Scientist: The target is a carboxypeptidase regulatory-like domain-containing protein, or possibly one domain of it. The site spans strands and loops, and the design is a 92-residue minibinder.

Target: MTWITLFGVAIVVPALYHYPKAYATPVHAHDRACSVASLKGTYAFRRTGVNNVAGGPIAQIGIAVFNGDGTRGPIRTSRSTNGEIRDWTDVPPSGSYTVDPDCTGSFFDADGTKSNNVVVLDGGKRFFLLSVAPDTITVEEGHRFEGAD

Starting binder: MRLSRSERRELDIRIVRYVAERLARYAAMQMPPEKREELERLLAEFKDNPNEENFERLKEFARKFMDFDDYISAIDPDFEFSFRRLMRILRR

Predicted starting complex, target first:
């Protein structure tokens, strides 16, 4: 009875029964607190889906630079829109982004319009984007392949 | 898998309105406040009657304050396709 009647142990046991802690403490939440600095370096990306404003189904790949301070760097990209090809094109730096401590964030165009939501993964080595433009169902993923200079 | 004729027309109207709204939003950033009222009137006229003449009036006013090549570059690289689609819709 001494083990069962130890008040500190008994209190801890009932708390564990009512509040299962295993699923309430995700392994990755504390290891990967994020910020704008998490998204820094040169990333290869691909984007797919449907952009009805631009002309229908799209497929796109490219290289994007993020500066780690909430500003976006240049992009070099190639895209098919319903079979019409834009060959490799350089896009100058434009717009901004946010990343919150929970590793979610947003991309903004130069006019302040929110263009995408973002999830940052693996301490910034990867990201997913979802377009929030009207009549558009596109997703993008990116992978860092050059260091965070 | 085809849109009906009315669904296609409704989508076309949404497309041209959205493209014009984005153009006007960027142009407004480059304007003194007193010019924005005229911009909003031209935008509303285009949205009420989307045609090439009304778009040209909006575009020519906006162009006094911004460069279209800079707008396309600065806003979204995909917007180039959206602008071309607008022109195709309006020219029908």
């Amino acid at each position: 009875m001494t083990w069962i009647t130890l008040f500190g142990v008994a209190i801890v046991v009932p708390a564990l029964y009512h509040y299962p802690k295993a699923y309430a403490t995700p392994v990755h939440a504390h290891d990967r607190a994020c910020s704008v600095a998490s998204l820094k370096g040169t990333y290869a990306f691909r984007r797919t889906g449907v952009n009805n404003v631009a002309g229908g189904p799209i497929a796109q790949i490219g290289i994007a630079v993020f500066n780690g301070d909430g500003t976006r760097g240049p992009i070099r990209t190639s895209r098919s829109t319903n079979g019409e090809i834009r060959d490799w094109t350089d896009v100058p730096p434009s717009g901004s982004y946010t990343v919150d401590p929970d590793c979610t964030g947003s991309f903004f165009d130069a006019d302040g319009t929110k263009s995408n939501n973002v999830v940052v993964l693996d301490g910034g080595k990867r990201f997913f984007l979802l377009s929030v433009a009207p009549d558009t169902i596109t997703v993008e993923e990116g992978h860092r392949f050059e260091g965070a200079d | 898998m085809r849109l009906s004729r009315s669904e296609r027309r409704e989508l076309d109207i949404r497309i041209v309105r959205y493209v014009a709204e984005r153009l006007a939003r960027y142009a407004a950033m480059q304007m003194p406040p007193e010019k924005r009222e005229e911009l909003e009137r031209l935008l509303a006229e285009f949205k009420d009657n989307p045609n090439e003449e009304n778009f040209e009036r909006l575009k020519e006013f906006a162009r006094k304050f911004m460069d279209f090549d800079d707008y396309i570059s600065a806003i979204d690289p995909d917007f180039e396709f959206s602008f071309r689609r607008l022109m195709r819709i309006l020219r029908r």

Colleague: All the structures and binding effects we discuss are computed, not measured. Each mutant is compared with the reference, the best design so far.

Scientist: I'm planning alanine in place of binder Ile75, which rests against target Ala110 and Asp111. What happens to binding?

Colleague: Predicted binding decreases. Alanine only grazes target Val91 and Ser94, and two polar links to target Arg86 disappear. Isoleucine's bulk probably helps seat the binder.

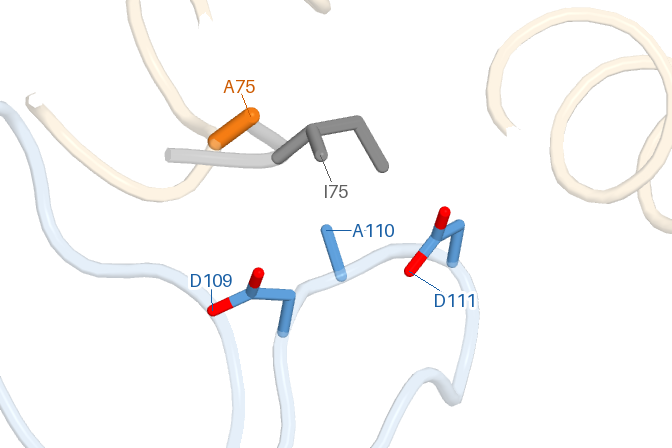
Alanine in place of Ile75 near target Asp109, Ala110 and Asp111, with the old side chain gray, the new orange and target residues blue. Only one of the repeated predictions is pictured each time, with dashes for its possible hydrogen bonds; some don't hold up in repeat predictions, and the text doesn't count them.

Scientist: Binder Ser82 touches target Val53, and binder Arg85 touches target Gly55. Is binding diminished with arginine in place of Ser82 and tyrosine in place of Arg85?

Colleague: Yes, in the prediction. Both reach target Val53, and the arginine hydrogen-bonds to target Pro134 and Thr136, but binder Tyr18 loses Val53. The larger side chains may crowd that patch.

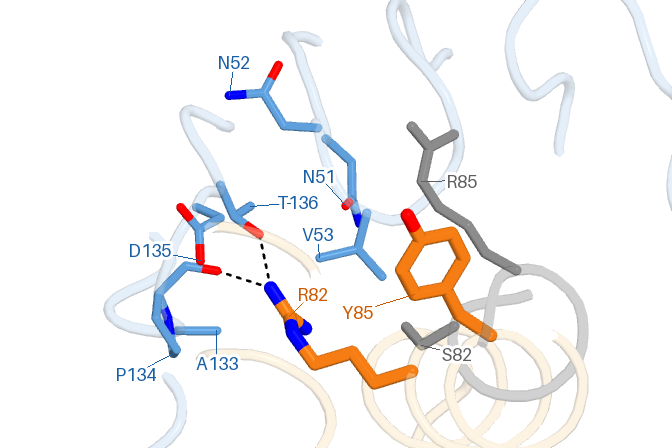
Arginine in place of Ser82 and tyrosine in place of Arg85, near target Val53, Pro134 and Thr136.

Scientist: Binder Arg22 forms salt bridges with target Asp109 and Asp111, binder Asp78 with target Arg47, Arg79 and Arg86, and binder Arg85 meets target Gly55. What do glutamine in place of Arg22, glutamate in place of Asp78 and serine in place of Arg85 do to affinity?

Colleague: They lower predicted affinity sharply, leaving no reliable binding arrangement. Losing Arg22's charge is a plausible cause, though the substitutions can't be separated.

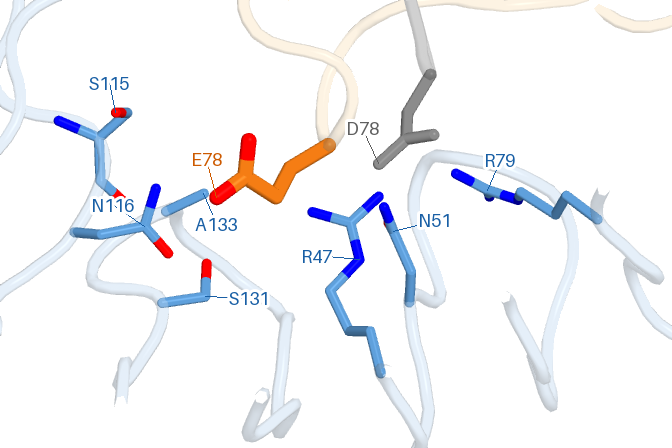
Glutamate in place of Asp78, overlaid on the reference pose near target Arg47 and Arg79.

Scientist: Binder Arg14 pairs with target Asp135, binder Ile15 touches target Asn52 and Val53, and binder Arg25 hydrogen-bonds to target Asp111's backbone. What happens with lysine in place of Arg14, tyrosine in place of Ile15 and lysine in place of Arg25?

Colleague: Modelled binding decreases. The binder shifts, and although its Lys25 hydrogen-bonds to target Thr113, Lys14 hardly reaches Asp135 and Tyr15 keeps only Val53. The lost salt bridge or the bulky ring could be responsible.

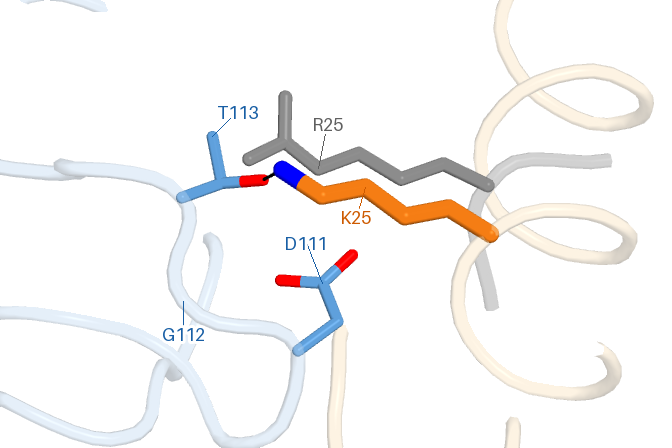
Lysine in place of Arg25, beside target Asp111, Gly112 and Thr113.

Scientist: Binder Arg25 holds target Asp111, binder Lys59 has no steady contact, and binder Arg84 pairs with target Glu84. Is binding diminished with lysine in place of Arg25, methionine in place of Lys59 and lysine in place of Arg84?

Colleague: No, it is predicted to be enhanced, and this becomes the reference. Binder Lys25 keeps the backbone hydrogen bond and adds one to target Thr113. Met59 stays off the interface, and Lys84 only brushes Glu84. The added bond may help, but the previous mutant had it too, and no substitution is isolated.

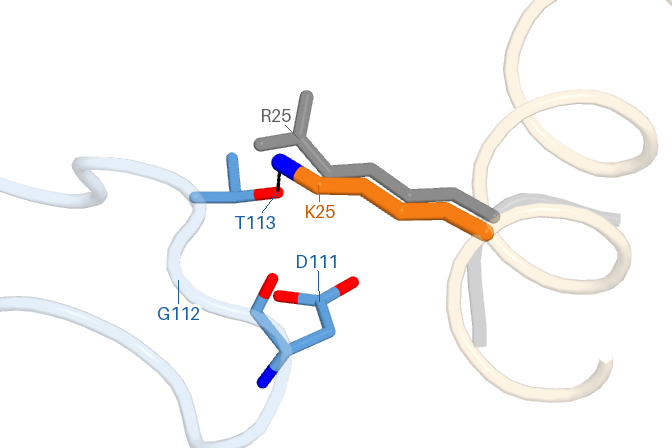
Lysine in place of Arg25, with target Asp111, Gly112 and Thr113.

Scientist: Besides binder Arg22's salt bridges, binder Ala74's backbone bonds to target Ser94, and binder Phe81 lies against target Ala54, Glu84 and Arg86. What do isoleucine in place of Arg22, leucine in place of Ala74 and glutamine in place of Phe81 do to affinity?

Colleague: They lower computed affinity greatly, and no dependable pose emerges. Removing either the positive charge or the aromatic ring could plausibly cost an anchor.

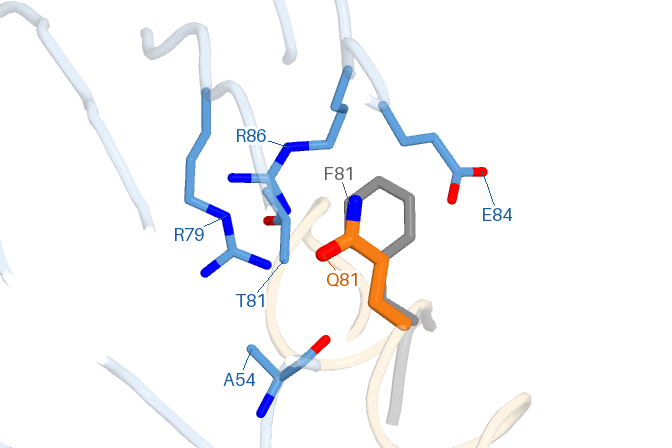
Glutamine in place of Phe81, overlaid on the reference pose near target Ala54, Glu84 and Arg86.

Scientist: Next is valine in place of binder Ile15, which touches target Asn52 and Val53, with asparagine in place of binder Asp76, which lacks a steady contact. What happens to binding?

Colleague: Predicted binding increases, so both enter the reference. Valine keeps Val53, and asparagine just reaches target Asp109. In the starting design Asp76 sits near that like charge, so neutralizing it may ease repulsion, though valine could contribute too.

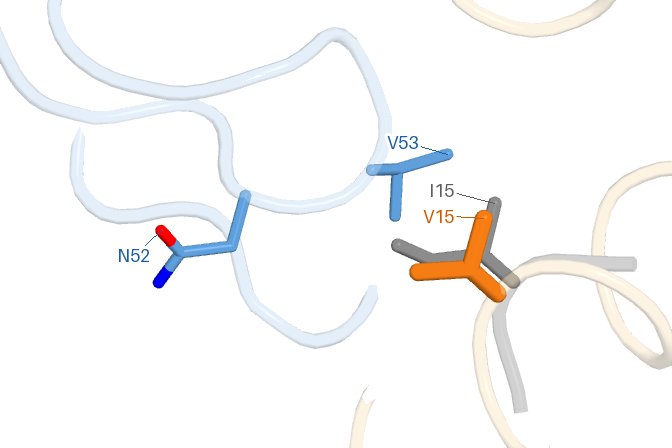
Valine in place of Ile15, beside target Asn52 and Val53.

Scientist: Binder Tyr18 leans on target Val53 and Pro134. Is binding diminished with phenylalanine in place of Tyr18?

Colleague: Yes, the prediction has it diminished. The ring keeps both partners, but the binder shifts and its Asp78 trades target Arg79 for Arg47. The contacts don't explain why the hydroxyl matters.

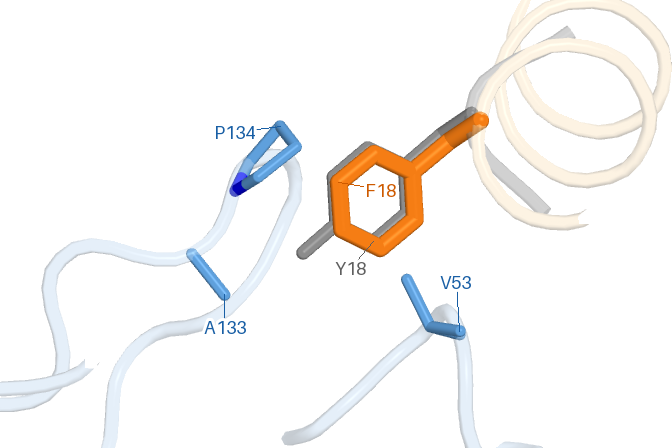
Phenylalanine in place of Tyr18, near target Val53, Ala133 and Pro134.

Scientist: Binder Arg14 pairs with target Asp135, binder Met29 touches target Ala110 and Asp111, and binder Phe81 covers a patch including target Arg79, Thr81 and Arg86. What do histidine in place of Arg14, tyrosine in place of Met29 and alanine in place of Phe81 do to affinity?

Colleague: They lower expected affinity steeply, with no trustworthy pose. Alanine cannot fill the ring's space and histidine is mostly uncharged, so several losses may combine.

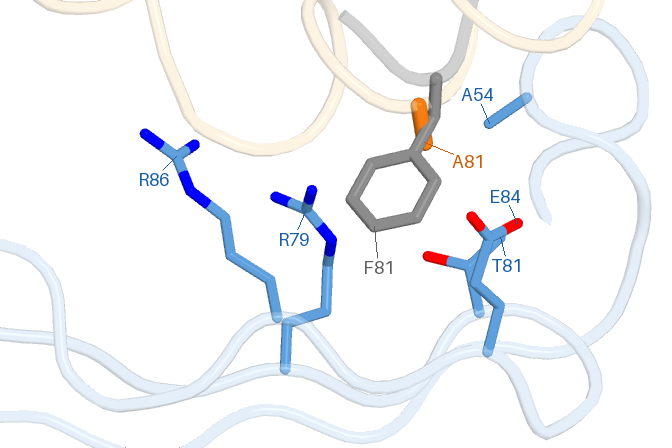
Alanine in place of Phe81, with target Ala54, Arg79, Thr81, Glu84 and Arg86.

Scientist: I'm planning just glutamine in place of binder Met29, on target Ala110 and Asp111. What happens to binding?

Colleague: Modelled binding increases, making this the reference. Glutamine hydrogen-bonds to Asp111's backbone, and binder Ile75 gains a backbone hydrogen bond with Ala110. An amide probably suits this polar loop because it can donate a hydrogen bond, which methionine cannot.

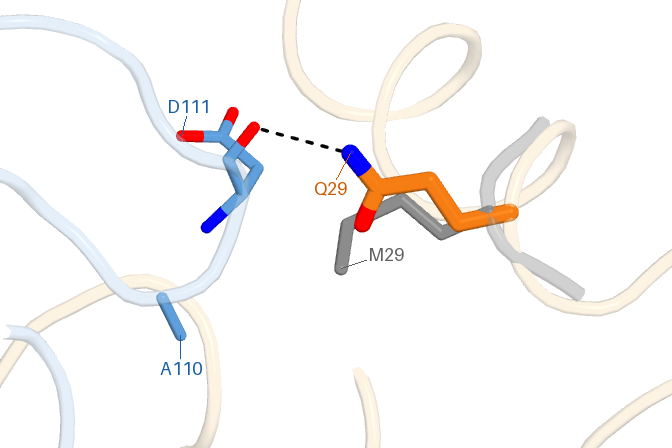
Glutamine in place of Met29, beside target Ala110 and Asp111.

Scientist: Binder Glu80 forms a salt bridge with target Arg86. Is binding diminished with glutamine in place of Glu80?

Colleague: Yes, as computed. A hydrogen bond replaces the salt bridge, the binder shifts, and its Ile75 loses the bond to target Ala110. The negative charge apparently helps hold the pose.

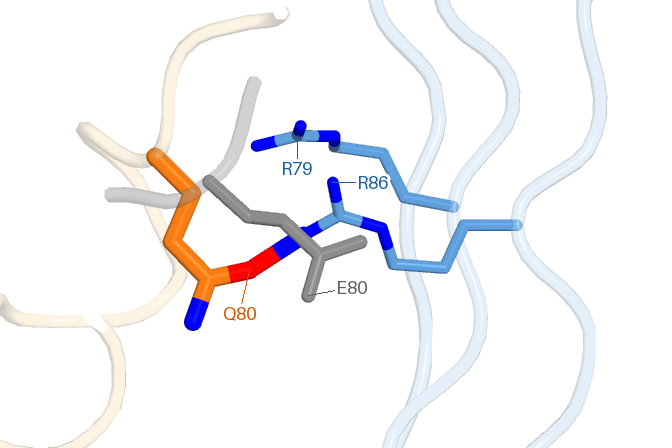
Glutamine in place of Glu80, near target Arg79 and Arg86.

Scientist: Binder Leu23 has no steady contact, and binder Ser82 skims target Val53 and Ala54. What do isoleucine in place of Leu23 and alanine in place of Ser82 do to affinity?

Colleague: They lower predicted affinity. Isoleucine stays off the target and alanine settles against Val53, but hydrogen bonds from binder Ile75 to target Ala110 and binder Asp78 to target Gln60 vanish. Those losses may outweigh the new packing.

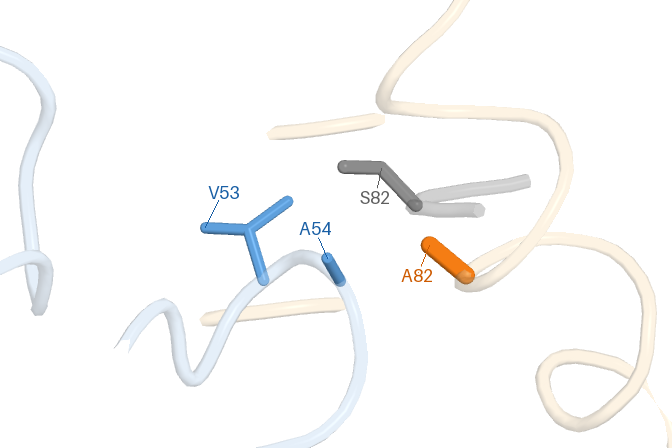
Alanine in place of Ser82, beside target Val53 and Ala54.

Scientist: Binder Arg22 engages target Asp109, Asp111 and Thr113, while binder Lys64 and Ile72 have no steady contacts. What happens with serine in place of Arg22, glutamine in place of Lys64 and valine in place of Ile72?

Colleague: Expected binding decreases drastically, with no credible pose. Serine lacks the reach and charge to bridge the aspartates. Every mutant replacing Arg22 fares this way, which implicates it, though each carries other substitutions.

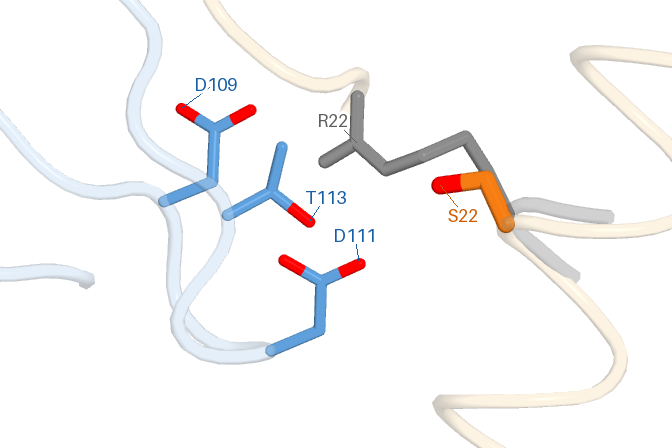
Serine in place of Arg22, overlaid on the reference pose near target Asp109, Asp111 and Thr113.

Scientist: Is binding diminished with only alanine in place of binder Ser82, at the edge of target Val53 and Ala54?

Colleague: Yes, predicted binding is diminished. Alanine again meets Val53, and the same bonds to target Ala110 and Gln60 disappear. This substitution therefore suffices for a loss, perhaps by subtly reseating the binder.

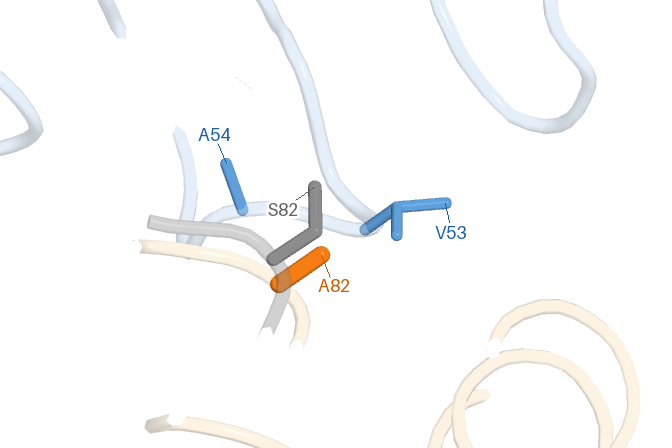
Alanine in place of Ser82, with target Val53 and Ala54.

Scientist: Binder Ala74 only grazes target Ser94 and Ala110. What does asparagine in place of Ala74 do to affinity?

Colleague: It lowers modelled affinity. Asparagine reaches target Pro92, but binder Ile75 and Asn76 lose their hydrogen bonds to target Ala110 and Asp109. The larger side chain may draw this segment away from that loop.

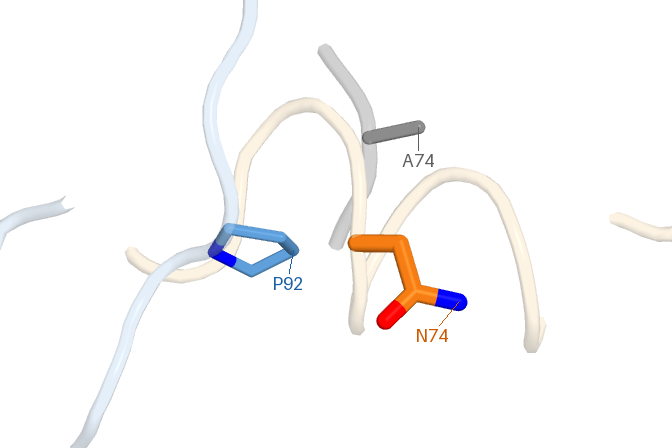
Asparagine in place of Ala74, beside target Pro92.

Scientist: Which design comes out best?

Colleague: The reference carrying binder Val15, Lys25, Gln29, Met59, Asn76 and Lys84, which is predicted to bind far better than the start.

Final binder: MRLSRSERRELDIRVVRYVAERLAKYAAQQMPPEKREELERLLAEFKDNPNEENFERLMEFARKFMDFDDYISAINPDFEFSFKRLMRILRR

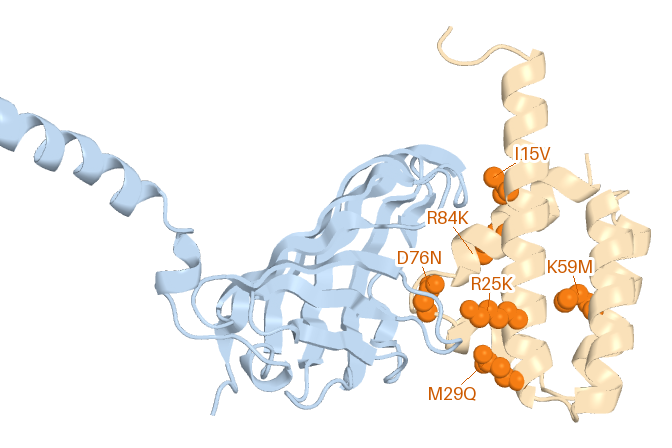
The final complex, with the target pale blue, the binder pale orange and side chains that differ from the start as orange spheres.

Scientist: What does this target want from a binder?

Colleague: The predictions favor complementary charges: binder Arg22 against target Asp109 and Asp111, binder Arg14 against target Asp135, and binder Asp78 and Glu80 facing target Arg79 and Arg86. Around the target's acidic loop, they favor hydrogen-bonding side chains in binder Lys25, Gln29 and Asn76, plus the bulk of Ile75. Binder Tyr18 and Phe81 supply aromatic packing, and Val15 a compact contact with target Val53. Support is clearest for Tyr18, Gln29, Ile75 and Glu80, each changed alone.

The predictions disfavor stripping those charges or rings, and replacing the binder's small Ala74 or Ser82, where the substitutions tried gain contacts locally but lose hydrogen bonds elsewhere.